Researcher: The target is the ribosomal silencing factor RsfS from Bacilli: MTTALDVNTVLETAVKAIDGKKANNIVALDMRNVSLMADYFVIADAASNRQVQAIVTEVKDKVQAAGGEVKLIEGFQSADWVLVDLGDVIVHVFSTEQRDFYNLERLWHDAPYVDLTTLLIAD

The starting nanobody, numbered sequentially, is: EVQLVESGGGLVQPGGSLTLSCAASGFTFSPYIMAWYRQAPGKKRELVAYIISPGVRVYMKSVKGRFTISRDNAKNSVYLQMNSLRAEDTAVYYCAAIGPKDAELYWGQGTLVTVSS

A model of the two together, with the target as the first chain:
Amino acid sequence: MTTALDVNTVLETAVKAIDGKKANNIVALDMRNVSLMADYFVIADAASNRQVQAIVTEVKDKVQAAGGEVKLIEGFQSADWVLVDLGDVIVHVFSTEQRDFYNLERLWHDAPYVDLTTLLIAD
Amino acid sequence: EVQLVESGGGLVQPGGSLTLSCAASGFTFSPYIMAWYRQAPGKKRELVAYIISPGVRVYMKSVKGRFTISRDNAKNSVYLQMNSLRAEDTAVYYCAAIGPKDAELYWGQGTLVTVSS
């Protein structure tokens, strides 16, 4: 039986992986009362497509190492907008230009931000 | 004038399949986020799936693996392939277009999907 990793551990692992690769503007949205797509969205951007790919690879590697499942990665080759489906957590990593262009957070303006200060202080 | 016209709804048995289509006109199609929403009786309209350009799609959890969103930019069309339908999928399904710059939101009139239980 494949046991799903606790959603808070998945969220923490993903955010730390993204931060460890020095992504920009890391936010998490609490989607639980807004949408049935996931419990959390994590959104970040990076200056280059190569850095976007490095961030996504780190998320995949760290989540798998913690015992979680990576269900799907879309958009990896172009790396303008990469989606990483971790089940209850969906990670969106953009190039900075594409994040500004799509402004995904506006679509989800009703979702509360998750307080990430305890996760990002580890430096 | 922006128009989104859905088709393909109908009555289907549980476990059955339907393909919804949405034809768009009146705007430059390719940069828009295209989406399907649904509204069951007495419930809020909810986002089912969305697609930006050919490679990135997001689905609500209950439809992952059963529904596939796709788009054809040459035909200004978006599709929702619905397989393994359940009674809970009964709803009016709406095509939506979401503007990339200002998050402008345009709606179709909806197409009814009924899955008898």
């Amino acid at each position: 039986m494949t046991t799903a990793l606790d959603v808070n551990t998945v969220l923490e692992t993903a955010v730390k992986a993204i931060d460890g690769k020095k992504a920009n503007n890391i936010v998490a949205l609490d989607m639980r009362n807004v949408s049935l797509m996931a419990d959390y969205f994590v959104i970040a951007d990076a200056a280059s497509n190569r850095q976007v790919q490095a961030i996504v690879t780190e998320v995949k590697d760290k989540v798998q190492a913690a015992g979680g499942e990576v269900k799907l990665i879309e958009g990896f080759q172009s790396a303008d907008w990469v989606l990483v489906d971790l089940g209850d957590v969906i990670v969106h990593v953009f190039s900075t230009e594409q994040r500004d262009f799509y402004n995904l957070e506006r679509l989800w303006h009703d979702a509360p931000y998750v307080d990430l200060t305890t996760l990002l202080i580890a430096d | 004038e922006v128009q989104l016209v859905e088709s393909g709804g109908g009555l289907v048995q549980p476990g059955g399949s339907l393909t919804l289509s949405c034809a768009a006109s009146g705007f430059t199609f390719s940069p828009y986020i295209m989406a399907w929403y649904r509204q069951a009786p007495g419930k809020k309209r909810e986002l089912v799936a969305y697609i930006i350009s050919p490679g990135v799609r997001v689905y609500m959890k209950s439809v992952k693996g059963r529904f596939t969103i796709s788009r054809d930019n040459a035909k200004n069309s978006v599709y929702l392939q619905m397989n393994s339908l359940r009674a809970e999928d009964t709803a009016v399904y709406y095509c939506a277009a979401i503007g990339p710059k200002d998050a402008e939101l345009y709606w179709g009139q909806g197409t009814l999907v009924t899955v008898s239980s």

Modeller: All structures and effects on binding here are a prediction model's judgments, not measurements.

Researcher: What does I33L/Y50R, in the binder's CDR1 and CDR2, do?

Modeller: It is predicted to weaken binding. The step reshapes an aliphatic side chain and trades an aromatic ring for a positive charge. Neither design is placed reliably on the target, so contacts cannot explain the result. The start remains our reference, the best design so far.

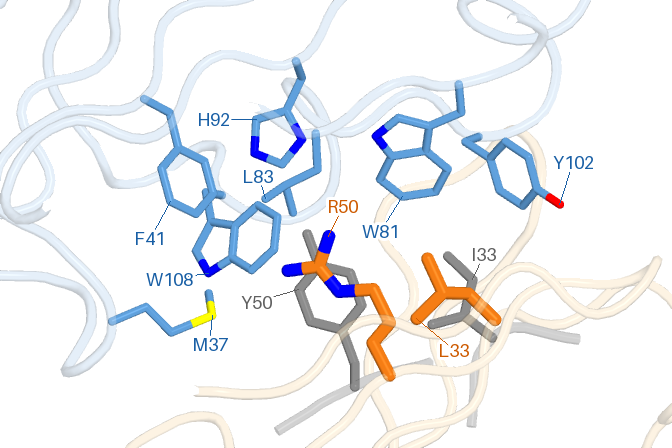
I33L/Y50R near target M37, W81, H92 and Y102, with old side chains gray, new ones orange and target residues blue. Dashes in these pictures mark polar contacts in a single prediction; the description keeps to bonds found in a majority of the models.

Researcher: And Y50S/Y59M, both in CDR2?

Modeller: Predicted binding weakens. Aromatic rings give way to a small serine and a flexible methionine, but the binding position stays uncertain and the two effects cannot be separated here.

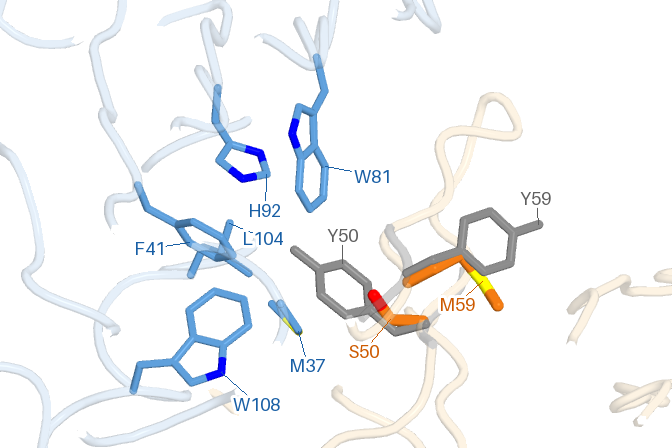
Y50S/Y59M with target M37, W81, H92, L104 and W108.

Researcher: What about V58W in the same loop?

Modeller: This is also predicted to weaken binding. Tryptophan is much bulkier than valine, though without a trustworthy pose I cannot say whether crowding is responsible.

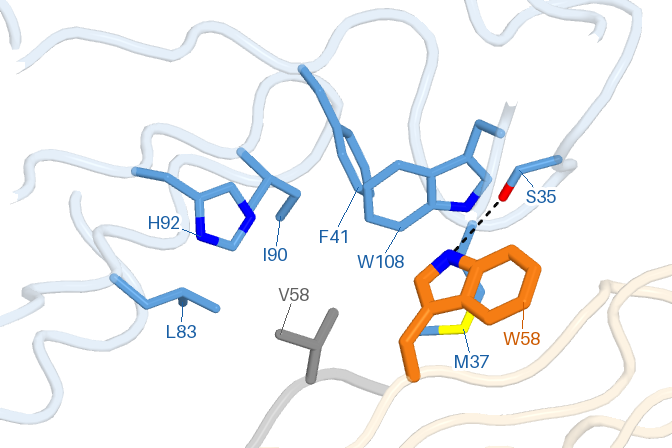
V58W with target M37, F41, L83 and I90.

Researcher: How does Y59M fare alone?

Modeller: The model expects weaker binding, so this edit is unfavorable even without Y50S. There is still no dependable arrangement of the complex to show why.

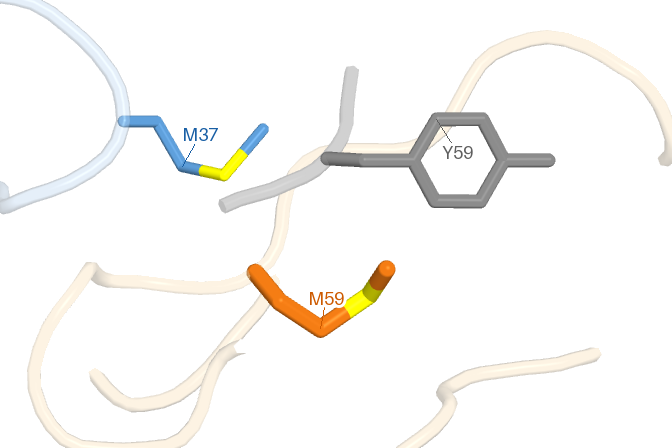
Y59M with target M37.

Researcher: What happens with I98T/D102Y in CDR3?

Modeller: The pair is computed to weaken binding. Binder position 98 becomes more polar, while 102 swaps a negative charge for a ring. Placement remains unresolved, leaving the cause open.

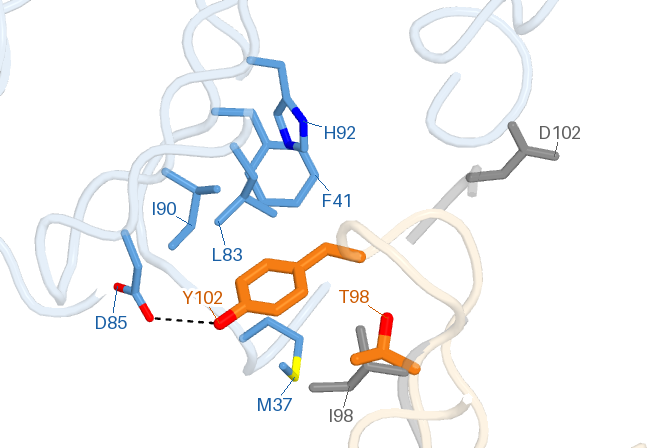
I98T/D102Y, with the old binder laid onto the new pose, near target M37, F41, L83 and D85.

Researcher: And S53P/L105D, in CDR2 and CDR3?

Modeller: That step is predicted to strengthen binding and becomes the reference. The nanobody now adopts a credible pose, with its P53 resting against target Y102 and its D105 forming a salt bridge with target R106, both helical partners. Leucine cannot pair with arginine's charge, so aspartate plausibly helps anchor CDR3, while proline may stiffen CDR2. Because the edits arrive together, neither can claim the gain.

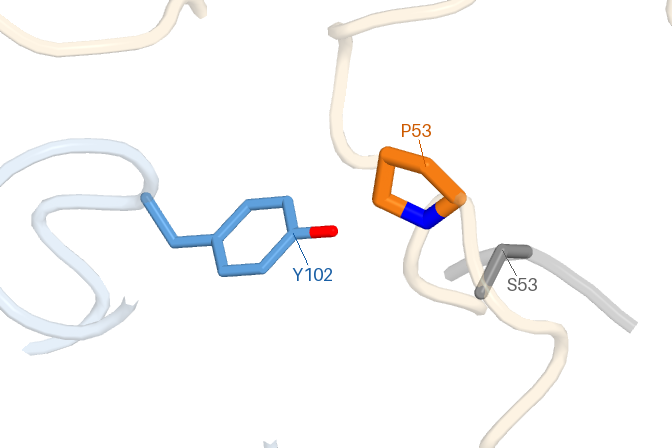
S53P with target Y102.

Researcher: What does P31D/P53E, in CDR1 and CDR2, do from there?

Modeller: It strengthens predicted binding, and both edits carry forward. Binder D31 lies against target F101, as the proline did. Binder E53 gives up the packing on target Y102 and only grazes target W81, while framework M60 loses contact with target M37. These contacts do not account for the gain. Removing the prolines might let the loops settle more comfortably, but that is an inference.

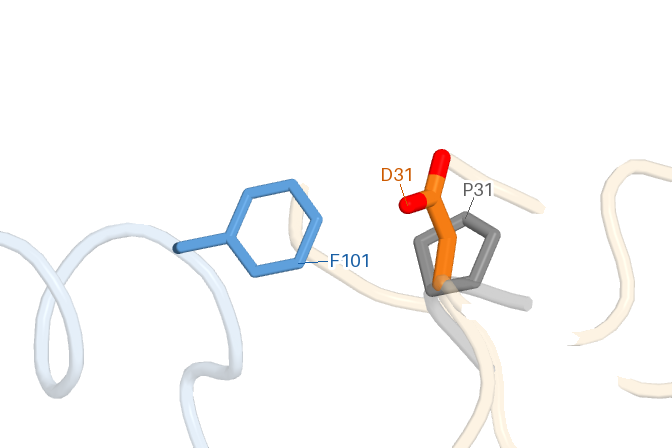
P31D with target F101.

Researcher: How about I33Y/R57K, in those same loops?

Modeller: Binding is predicted to weaken sharply, and the pose becomes unreliable. In the reference, binder I33 nestles against target W81 and Y102, and binder R57 holds target E74 through a salt bridge and a backbone hydrogen bond. Tyrosine may be too large beside those rings, and lysine keeps the charge without arginine's reach or hydrogen-bonding geometry. Either edit could be responsible.

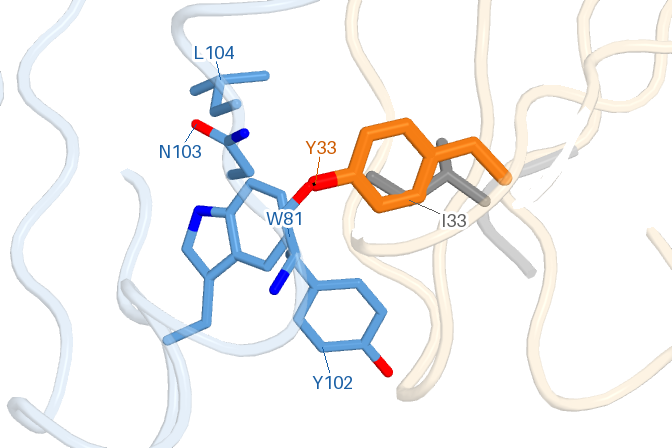
I33Y with target W81, Y102, N103 and L104.

Researcher: And R57N by itself?

Modeller: It greatly weakens modelled binding, again leaving no dependable pose. Here the loss belongs to binder position 57. Asparagine can donate hydrogen bonds, but it is probably too short to replace arginine's hold on E74 in the target's strand.

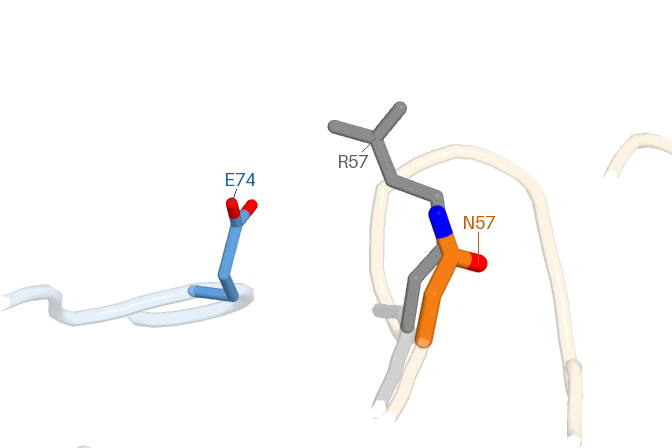
R57N with target E74.

Researcher: What comes of K101R in CDR3?

Modeller: Predicted binding is essentially unchanged, so the reference keeps K101. Both residues make a backbone-to-backbone hydrogen bond with target F101. Arginine adds packing against that residue, and binder M60 regains target M37, with no clear benefit. A main-chain bond can survive a side-chain swap, which may explain the tolerance.

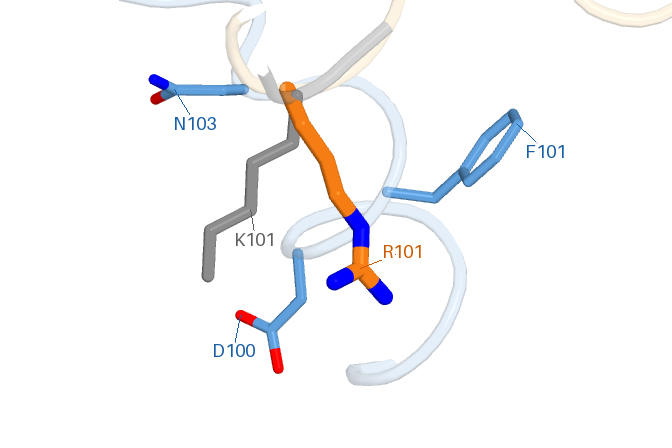
K101R with target D100, F101 and N103.

Researcher: What about I52A in CDR2?

Modeller: This edit is predicted to strengthen binding greatly and joins the reference. Isoleucine touches target W81 and Y102, whereas alanine keeps only W81. Nearby, however, binder Y50 gains packing against target L104, and binder V56 against target W81. The branched isoleucine probably props the surfaces apart, and trimming it lets its neighbors settle onto this hydrophobic patch. A residue can lose a contact while the interface as a whole improves.

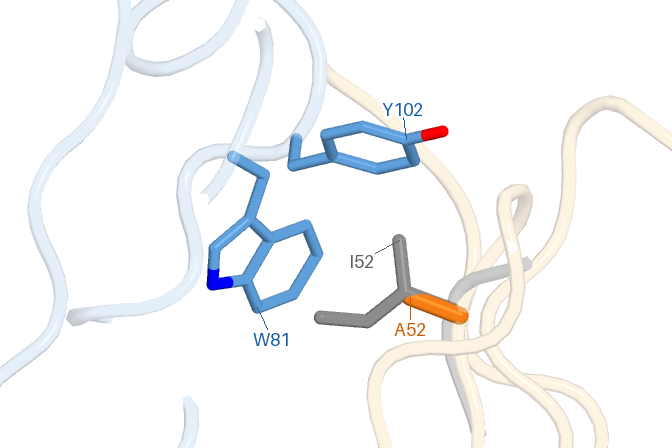
I52A with target W81 and Y102.

Researcher: How does G99Q in CDR3 compare?

Modeller: The prediction is much weaker binding. The backbone hydrogen bond to target R106 survives, and binder K61 and P100 gain contacts with target M37 and Y102, respectively. But binder Y50 loses its hydrogen bond to target H92 and its packing against both H92 and L104. Adding a side chain where glycine has none may alter the loop and shift the nanobody, pulling Y50 off its partners.

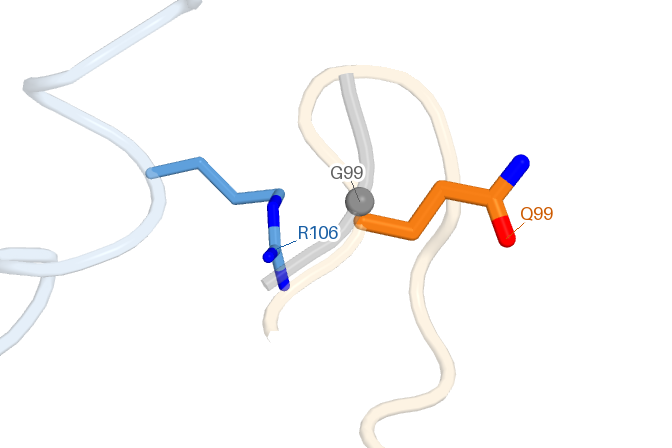
G99Q with target R106.

Researcher: And E53Y/G99I, in CDR2 and CDR3?

Modeller: That pair is expected to weaken binding severely too. Binder residue 53 only brushes target Y102, whether glutamate or tyrosine. I99 loses glycine's backbone bond to target R106 and finds no lasting partner. Binder K61 and P100 gain the same contacts as with G99Q, and Y50 again parts from target H92. The repeated pattern suggests that position 99 needs glycine's small size or flexibility, although E53Y may contribute.

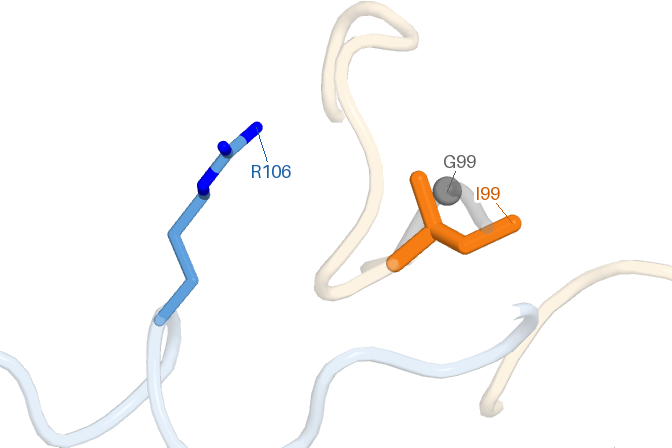
G99I with target R106.

Researcher: What does R57L/I98L do in those loops?

Modeller: It weakens computed binding. Binder L57 loses the salt bridge and backbone bond to target E74 and merely skims target L83. Binder V58 also loses L83, while K61 picks up target M37. Either isomer at binder position 98 contacts target L107, so the missing polar link to E74 is the likelier cause, though this step does not isolate it.

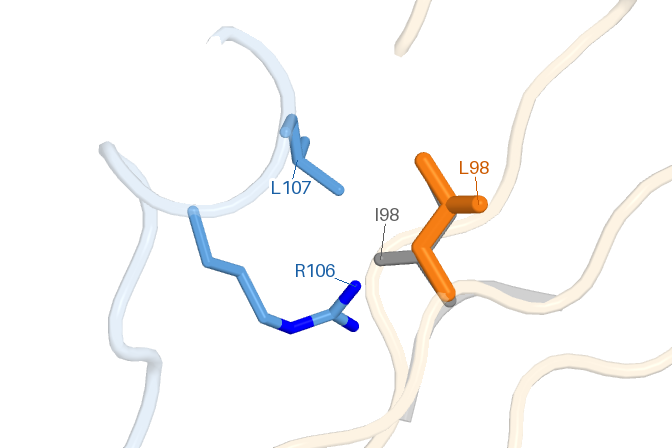
I98L with target R106 and L107.

Researcher: What about R57H?

Modeller: The model sees about the same binding, and R57 stays. Histidine retains the backbone bond to target E74 and replaces the salt bridge with a hydrogen bond and packing. This suggests that staying engaged with E74 matters more than a full positive charge. Lysine and asparagine are polar too, but those variants lack I52A and the lysine comes with I33Y, so the comparison is imperfect.

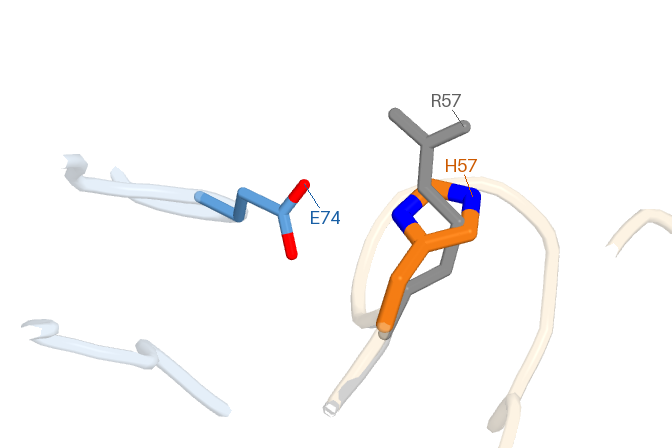
R57H with target E74.

Researcher: And V58N next door?

Modeller: It leaves predicted binding roughly level, so the reference keeps valine. Asparagine sits against target M37 and L83 as valine does, and binder Y50 gains contact with target W81. Modest size may matter more here than hydrophobicity, which would also fit V58W in the starting design.

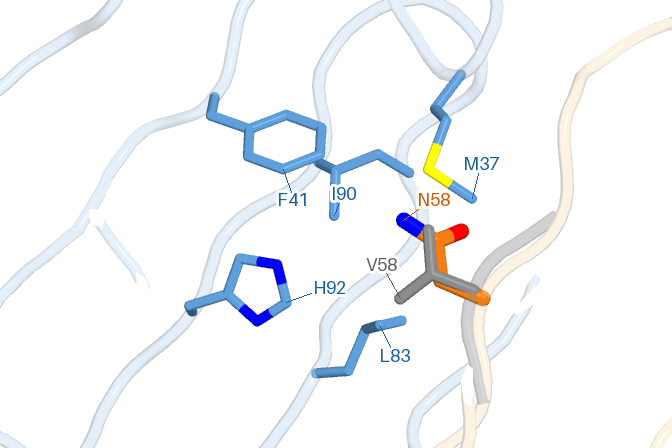
V58N with target M37, F41, L83, I90 and H92.

Researcher: Which design comes out best overall?

Modeller: The one carrying P31D/I52A/S53E/L105D, which has a confidently modelled interface and is predicted to bind far more strongly than the start: EVQLVESGGGLVQPGGSLTLSCAASGFTFSDYIMAWYRQAPGKKRELVAYIAEPGVRVYMKSVKGRFTISRDNAKNSVYLQMNSLRAEDTAVYYCAAIGPKDAEDYWGQGTLVTVSS

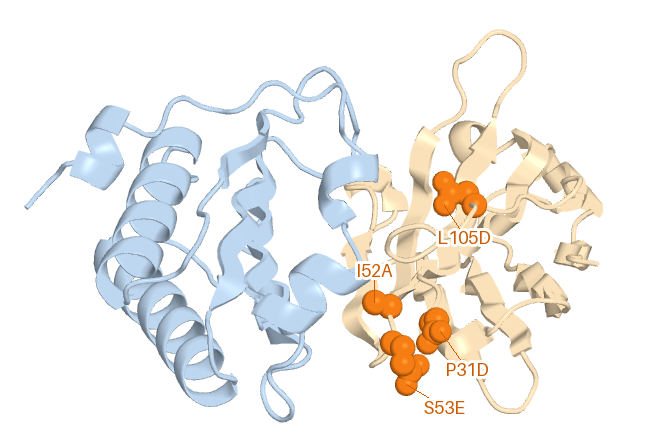
The whole final complex, with the target pale blue, the binder pale orange and the P31D/I52A/S53E/L105D side chains as orange spheres.

Researcher: What does this target want from a binder?

Modeller: The predictions favor a close fit over its hydrophobic surface. Binder Y50 lies against target M37, H92, L104 and W108 and hydrogen-bonds to H92, a role suited to an aromatic ring with a hydroxyl. Binder I33, A52 and V56 cover target W81, with alanine strongly preferred to isoleucine at 52. Binder L47 and a compact residue at 58 meet target M37, D31 and P100 meet target F101, and aliphatic I98 meets target L107.

Around that patch, the favored design offers matching polar partners: arginine or histidine at 57 for target E74, aspartate at 105 for target R106, and lysine at 101 for target D100, with arginine tolerated there. The framework takes part too, with K61 pairing with target D39 and D88, and K64 with target D85.

The predictions argue against replacing the binder's G99 with a sizeable residue, putting asparagine at 57 or tryptophan at 58, and swapping Y59 for methionine. Tyrosine at 33 and leucine at 57 look unfavorable as well, though only from paired edits. Throughout, they favor preserving the fit of Y50 and the link to target E74 over simply adding contacts.